A nanobody against an archaeal N-acetyltransferase

The starting design was a 113-residue nanobody (VHH) modelled against a set of strands and loops on an archaeal N-acetyltransferase. All structures and binding changes described here came from computation on predicted interfaces, and none was measured. Residues are numbered sequentially along each chain, without an antibody numbering scheme.

Target sequence: MDEKVLHIGDEFLIRLAKGKYAHLEYHISADALYIDSTFVPDEYRGQGLADILTKAVIEYAKENNLKTVPVCSYAKLFFERHPEYQNLL

Starting nanobody: QVQLQESGGGLVQAGGSLRLSCAASGNTDGLDVLGWYRQAPGKEREFVAAIPDAGITRYADSVKGRFTISRDNAKNTVYLQMNSLKPEDTAVYYCASFEKPYWGQGTQVTVSS

Computed backbone of the complex, before any changes:
Amino acid sequence: MDEKVLHIGDEFLIRLAKGKYAHLEYHISADALYIDSTFVPDEYRGQGLADILTKAVIEYAKENNLKTVPVCSYAKLFFERHPEYQNLL
Amino acid sequence: QVQLQESGGGLVQAGGSLRLSCAASGNTDGLDVLGWYRQAPGKEREFVAAIPDAGITRYADSVKGRFTISRDNAKNTVYLQMNSLKPEDTAVYYCASFEKPYWGQGTQVTVSS
């Protein structure tokens, strides 16, 4: 398993195996980045993959001077659990 | 140390088709994800399509249903089949790798009305 995070279009992806990807989708509007959805295949859950994807999109938002808006439930919980990132809300 | 060479651009009338090719050469180890960006005059470069895996493709909304990306791993070549072309598709099309920021020189596509 390669945990390399790829940024493709409006998604961040991790290739887990041939044809199996964890991914996070976002969109940008009015100088904010909206974290819309997160997906991790069932057999790969519990390994911190969604955290890795969320951190990647947050870093992208920082590099582009964007606030972040957690739309999906995972992203909302991520910011609740990680006060060090709340200045980006 | 990677070279990406685009070909297949040209002038075509609206509704027409073109097929772009991107041949990758040099040290291609670890460059599994290839795709295409485009840049129209006076605009930012925008994502068009990528093929992270033979069974996995990604497209910009503006081209879904009209463009098809495919890959020949034996030739390290990625293709972009562009159908139902519109004047808005006029741009320089760049082949790109997504693991590292390698870009080709670009190939011009011009769609006339």
């Amino acid at each position: 398993m390669d945990e390399k995070v790829l940024h493709i279009g409006d998604e961040f992806l991790i290739r887990l195996a041939k044809g199996k990807y964890a991914h996070l989708e976002y969109h940008i509007s009015a100088d904010a980045l909206y974290i819309d959805s997160t997906f991790v295949p069932d057999e790969y859950r519990g390994q911190g993959l969604a955290d890795i994807l969320t951190k990647a999109v947050i870093e992208y938002a920082k590099e582009n001077n964007l606030k972040t808006v957690p739309v999906c439930s995972y992203a909302k919980l991520f910011f609740e659990r990680h006060p060090e990132y709340q200045n980006l809300l | 140390q990677v070279q990406l060479q685009e070909s297949g651009g040209g002038l075509v009338q609206a509704g027409g088709s073109l097929r772009l090719s991107c041949a990758a050469s040099g040290n291609t180890d670890g460059l599994d994800v290839l795709g295409w960006y485009r840049q129209a005059p006076g605009k930012e470069r925008e994502f068009v399509a990528a093929i992270p895996d033979a069974g996995i493709t990604r497209y910009a909304d503006s081209v879904k249903g009209r463009f098809t990306i495919s890959r020949d791993n034996a030739k390290n070549t990625v293709y972009l089949q562009m159908n139902s072309l519109k004047p808005e598709d006029t741009a320089v099309y760049y082949c790109a790798s997504f693991e590292k920021p390698y870009w080709g020189q670009g190939t011009q596509v011009t769609v006339s009305s």

The nanobody's framework Phe47 lay against target Ile8 and Gly9, and its CDR3 Phe98 also met Ile8. In CDR2, Pro52 touched target Ile8 and Tyr21, with a backbone hydrogen bond to the latter, and Ile56 rested on Tyr21 too. Binder Asp53 formed a salt bridge with target Arg15, hydrogen-bonded to the Gly19 backbone and touched Tyr21. Binder Arg58 lay along target Ile8 and Glu11 and formed a salt bridge with Glu11. Each variant was compared with the best design up to that point, called the reference.

The predicted effect of Phe98Asn, in CDR3, was unfavorable for binding. The phenylalanine ring had rested on target Ile8, whereas the asparagine variant could not be placed with confidence. A small polar amide is probably a poor partner for that hydrophobic strand residue.

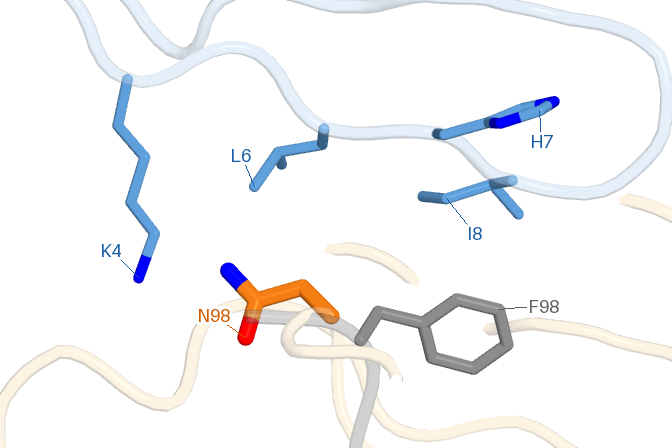
Phe98Asn near target Lys4, Leu6, His7 and Ile8, with the old side chain in gray, the new one in orange and target residues in blue. The close-ups each come from a single predicted structure, whose polar contacts are dashed; the text counts only contacts that most of the models share.

Between the reference and the Phe98Gly variant, the better predicted binder was the reference. Glycine removed the side chain that had covered target Ile8, and again no reliable pose emerged. Both results suggested that a large nonpolar surface here helped seat the nanobody.

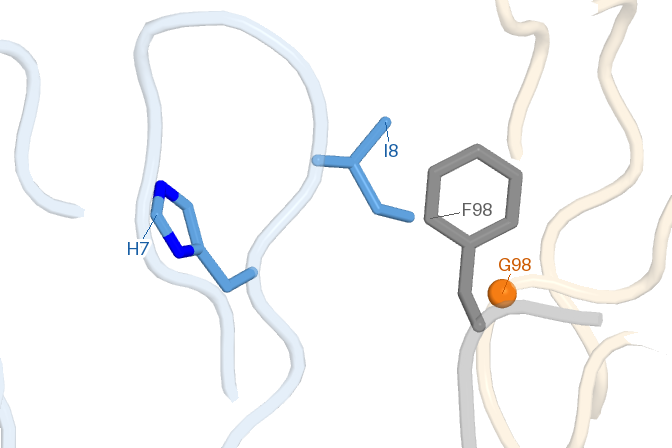
Phe98Gly beside target His7 and Ile8.

The modelled interaction of the Arg58Glu variant, altered in CDR2, lost strength against the reference. Arginine had touched target Ile8 and paired with Glu11, but with glutamate the binding geometry was uncertain. The charge reversal would remove the salt bridge and could set two carboxylates against each other.

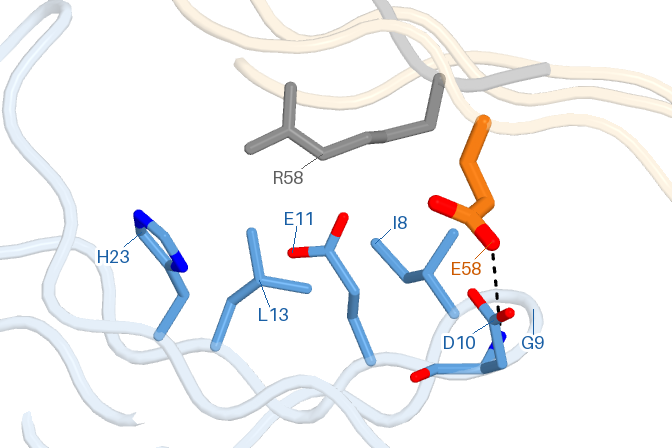
Arg58Glu with target Ile8, Gly9, Asp10, Glu11, Leu13 and His23.

Asp32Tyr, in CDR1, was predicted to be strongly favorable for binding. Aspartate had made no consistent contact with the target, while tyrosine settled against target Arg15. An aromatic face suits the flat, charged end of arginine, so a cation–π interaction may have contributed. Although binder Arg58 lost its contact with Ile8, this variant became the reference.

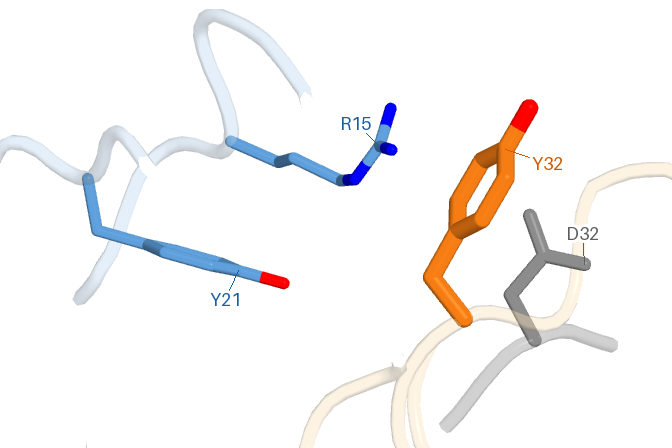
Asp32Tyr with target Arg15 and Tyr21.

Of the new reference and the Ala54Ser variant, the reference was expected to bind better. This CDR2 alanine had touched target Lys18 in a loop. Serine met Gly19 and Tyr21 instead, and binder Asp53 gained a hydrogen bond to Tyr21. The added contacts did not explain the decline, though leaving Lys18 may have mattered.

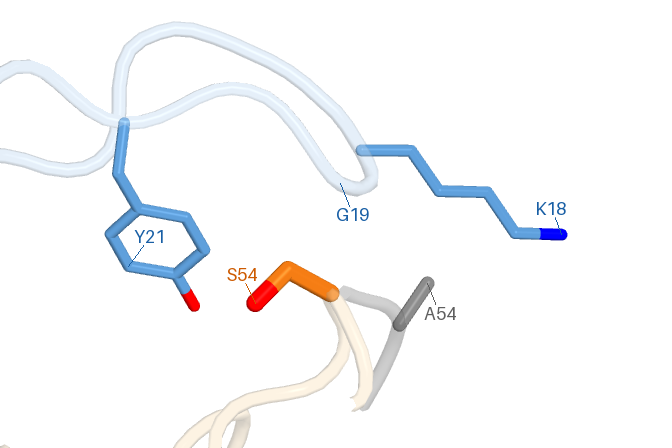
Ala54Ser with target Lys18, Gly19 and Tyr21.

With Pro52Asp, in CDR2, the computed interaction gained strength over the reference. Proline had only rested against target Tyr21 in that design, whereas aspartate kept the contact and added a hydrogen bond. A carboxylate is a good acceptor for a tyrosine hydroxyl and may also suit the nearby positive charge of target Arg15. Elsewhere, binder Asp53 now touched Lys18, Ile56 touched Gly19 and Arg58 regained Ile8. The reference from here carried both Tyr32 and Asp52.

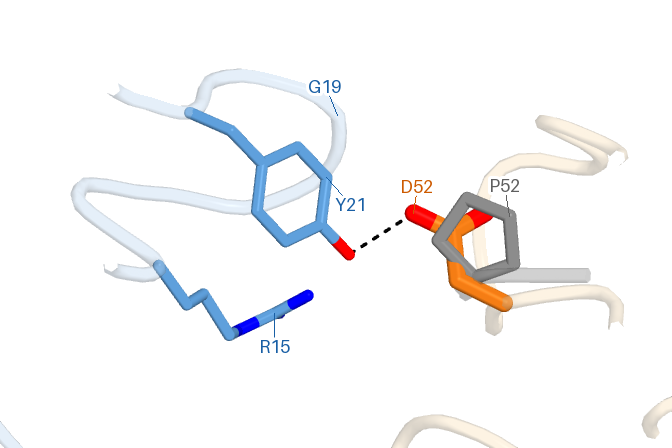
Pro52Asp with target Arg15, Gly19 and Tyr21.

The reversion Tyr32Asp had a strongly unfavorable predicted effect on binding. In this background aspartate did reach target Arg15 and even formed a salt bridge with it, while binder Arg58 lost Ile8. Pairing charges was apparently no substitute for laying a ring against this arginine.

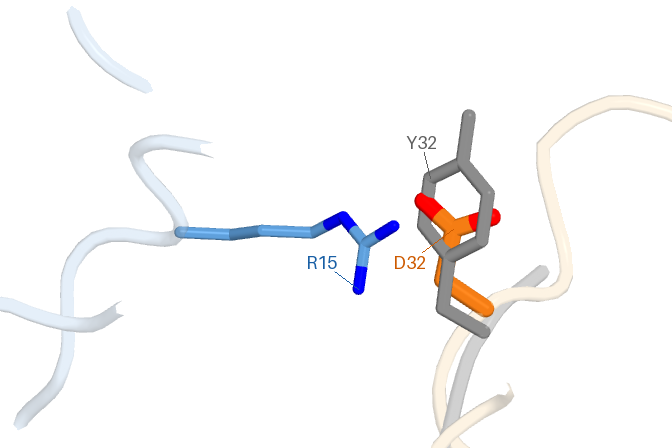
Tyr32Asp beside target Arg15.

Set against the Tyr32Leu variant, the reference was by far the better predicted binder. Leucine still touched target Arg15, but binder Arg58 parted from Ile8 and binder Glu99 from Leu6. Hydrophobic bulk alone seemed insufficient, perhaps because a branched side chain lacks tyrosine's flat aromatic face.

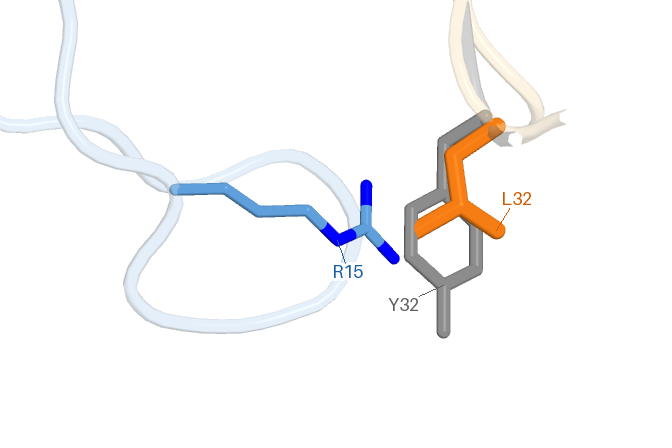
Tyr32Leu beside target Arg15.

The modelled interaction of the Asp53Tyr variant lost much of the reference's strength. This CDR2 aspartate had formed a salt bridge with target Arg15 and touched Lys18, whereas tyrosine found no lasting contact. The ring that served at position 32 did not serve here, where the two basic target residues probably favored a negative charge.

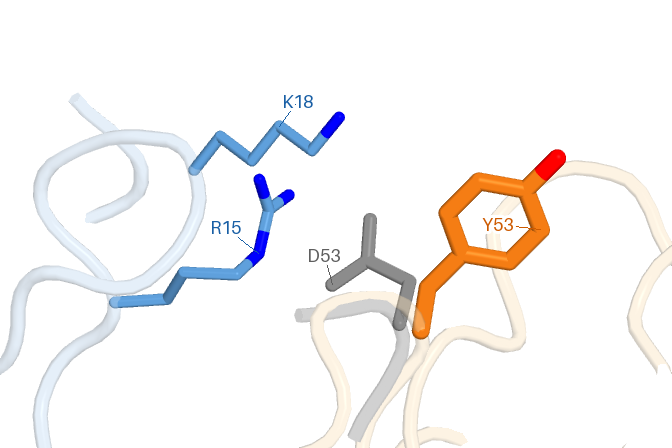
Asp53Tyr with target Arg15 and Lys18.

Asp52Asn was computed to be strongly unfavorable for binding. Asparagine stayed against target Tyr21 but lost the hydrogen bond, and binder Asp53 formed one with Tyr21 instead. Binder Asp53 and Ala54 both left Lys18, and Ala54 took over the Gly19 contact from Ile56. Since asparagine is nearly the same size as aspartate, the result pointed to the carboxylate itself, which may have helped hold CDR2 in position.

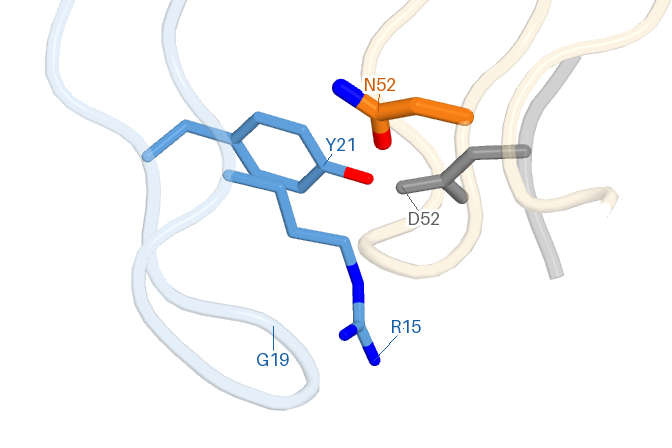
Asp52Asn with target Arg15, Gly19 and Tyr21.

Between the reference and the Phe98Tyr variant, neither was clearly the better predicted binder. Tyrosine preserved the ring contact with target Ile8 and also reached His7. Covering Ile8 seemed to be what counted, and the reference kept Phe98.

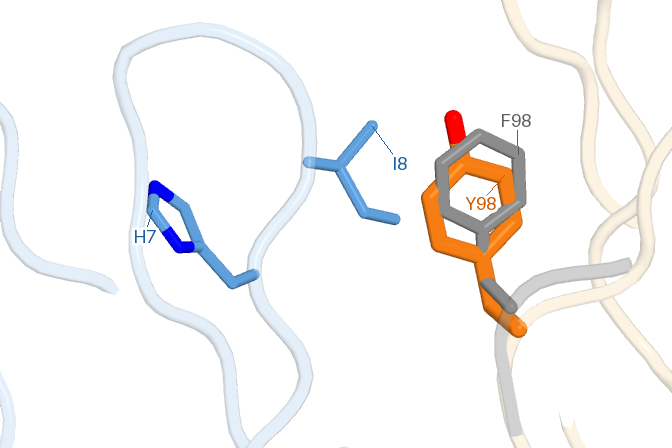
Phe98Tyr with target His7 and Ile8.

The Lys100Tyr variant, altered in CDR3, kept about the modelled interaction strength of the reference. Lysine had only grazed target Lys4, while tyrosine lay against it and binder Glu99 gained a contact there too. Removing a like charge and adding contact at this loop residue brought no clear benefit, so Lys100 stayed.

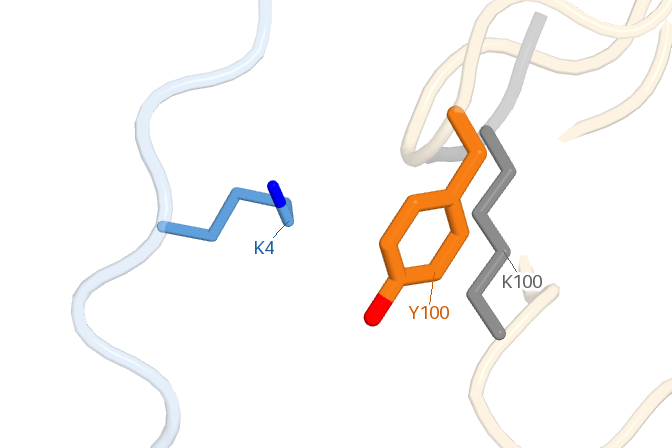
Lys100Tyr beside target Lys4.

The predicted effect of Asp53Gly was strongly unfavorable for binding. The salt bridge to target Arg15 and the contact with Lys18 both disappeared, and binder Arg58 lost Ile8. With glycine faring as poorly as tyrosine, the missing carboxylate was a likelier cause than crowding.

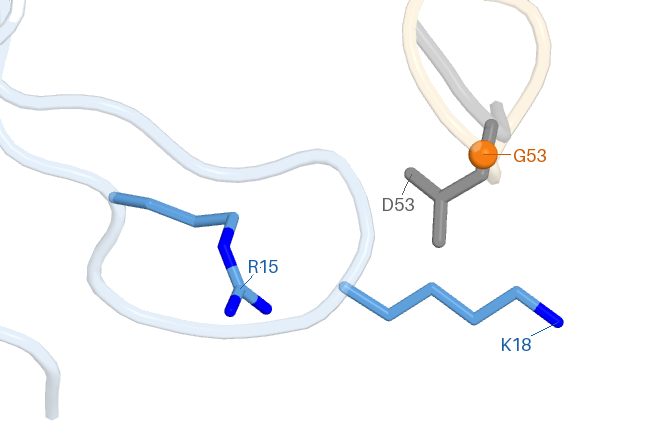
Asp53Gly with target Arg15 and Lys18.

Of the reference and the Ile56Leu variant, neither was expected to bind appreciably better. In CDR2, isoleucine had touched target Gly19, and leucine touched both Gly19 and Tyr21. The position appeared to accept either hydrophobic shape, and Ile56 was retained.

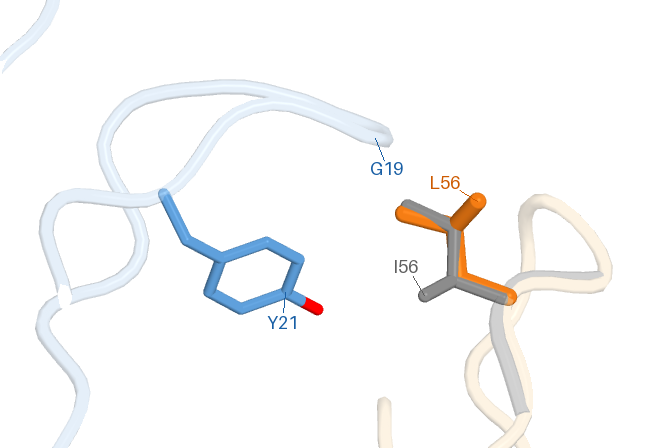
Ile56Leu with target Gly19 and Tyr21.

The computed interaction of the Tyr32Ser variant lost strength against the reference. Serine remained in contact with target Arg15 and hydrogen-bonded to it. That bond may have softened the loss, which was smaller than with aspartate or leucine, but it did not make up for the ring.

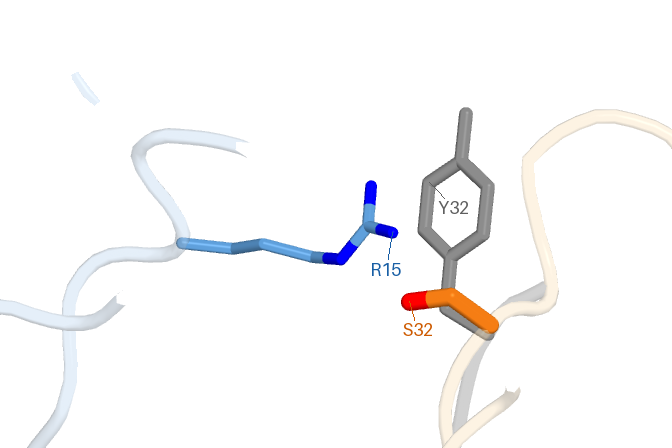
Tyr32Ser beside target Arg15.

Phe98Trp was predicted to be roughly neutral for binding. Tryptophan covered target Ile8 as phenylalanine had and added a hydrogen bond to the His7 backbone. As with tyrosine, an aromatic side chain sufficed and reaching His7 added little, so the reference was unchanged.

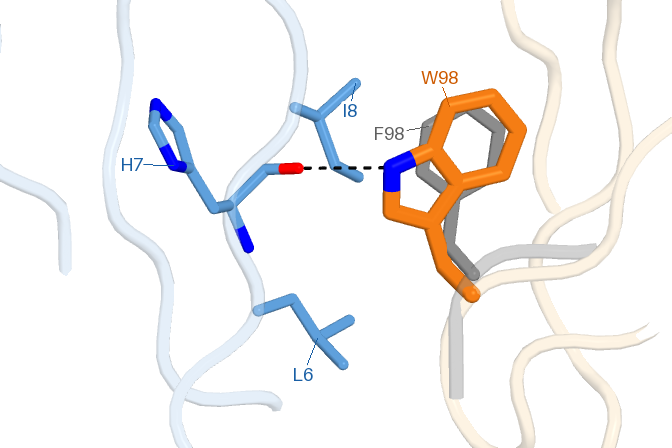
Phe98Trp with target Leu6, His7 and Ile8.

Between the reference and the Tyr32Glu variant, the reference was much the better binder in the model. Glutamate touched target Arg15 and formed a salt bridge, yet its longer reach served no better than aspartate. Arg15 was already paired with binder Asp53, so another carboxylate may have offered little in return for the lost aromatic contact.

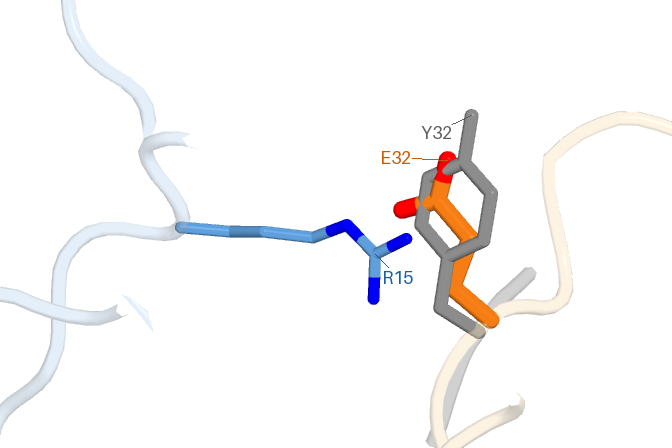
Tyr32Glu beside target Arg15.

With Asp52Phe, the predicted interaction lost strength against the reference. Phenylalanine spread across target Ile8, Leu13 and Tyr21 but gave up the hydrogen bond to Tyr21. Binder Asp53 gained a hydrogen bond to Tyr21 and left Lys18, while Arg58 lost Ile8. The wider hydrophobic contact may have partly offset the missing carboxylate, since the decline was smaller than with asparagine.

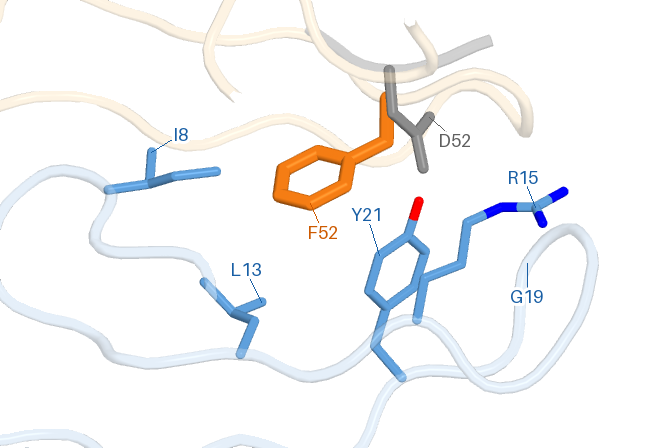
Asp52Phe with target Ile8, Leu13, Arg15, Gly19 and Tyr21.

The modelled effect of Asp53Gln was unfavorable for binding. Glutamine lost the salt bridge to target Arg15 and only brushed Lys18. It cost less than tyrosine or glycine, but a neutral polar group apparently could not replace the charge.

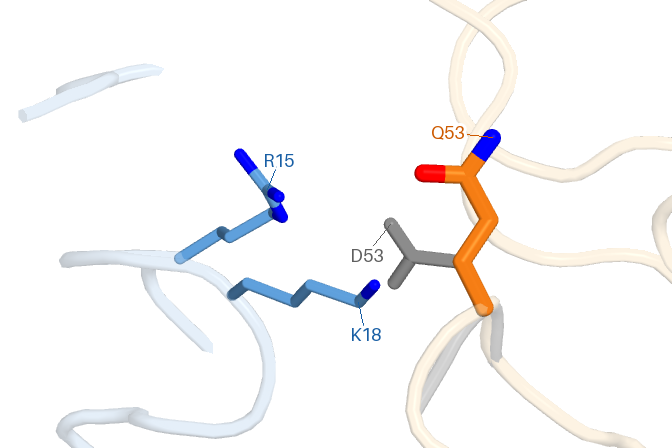
Asp53Gln with target Arg15 and Lys18.

The best design overall carried Asp32Tyr and Pro52Asp. It was predicted to bind far better than the starting nanobody, and its interface was modelled with confidence.

Final nanobody: QVQLQESGGGLVQAGGSLRLSCAASGNTDGLYVLGWYRQAPGKEREFVAAIDDAGITRYADSVKGRFTISRDNAKNTVYLQMNSLKPEDTAVYYCASFEKPYWGQGTQVTVSS

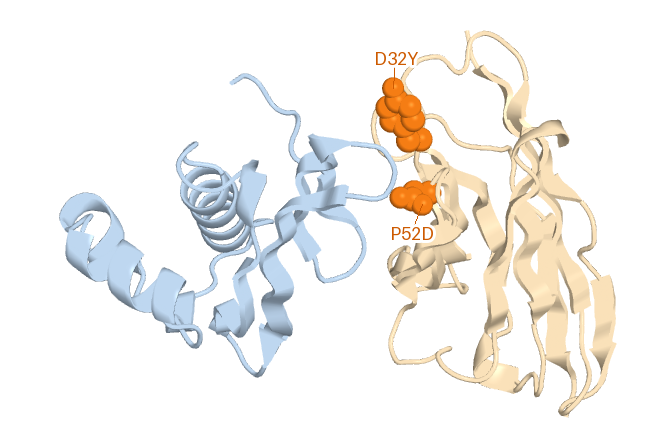
The whole final complex, with the target in pale blue, the binder in pale orange and the side chains that differ from the start as orange spheres.

On this target, the predictions favored an aromatic ring and a carboxylate sharing target Arg15, supplied by binder Tyr32 and Asp53. Beside them, they favored aspartate at binder position 52, hydrogen-bonded to target Tyr21. Target Ile8 called for hydrophobic cover, which came from binder Val33, Phe47, Arg58 and an aromatic residue at 98, where phenylalanine, tyrosine and tryptophan were about equal. Arg58 also provided the positive partner for target Glu11. Around this core, binder Ala54 touched Lys18, position 56 met Gly19 with either isoleucine or leucine, and Glu99 touched Leu6 and made a backbone hydrogen bond to Lys4.

The predictions argued against acidic, aliphatic or small polar replacements for Tyr32, against removing the charge at 52 or 53, and against serine at 54, glutamate at 58 and asparagine or glycine at 98. Extra contacts with target His7 or Lys4 brought no clear predicted gain, and even a new salt bridge did not compensate for losing the ring against Arg15.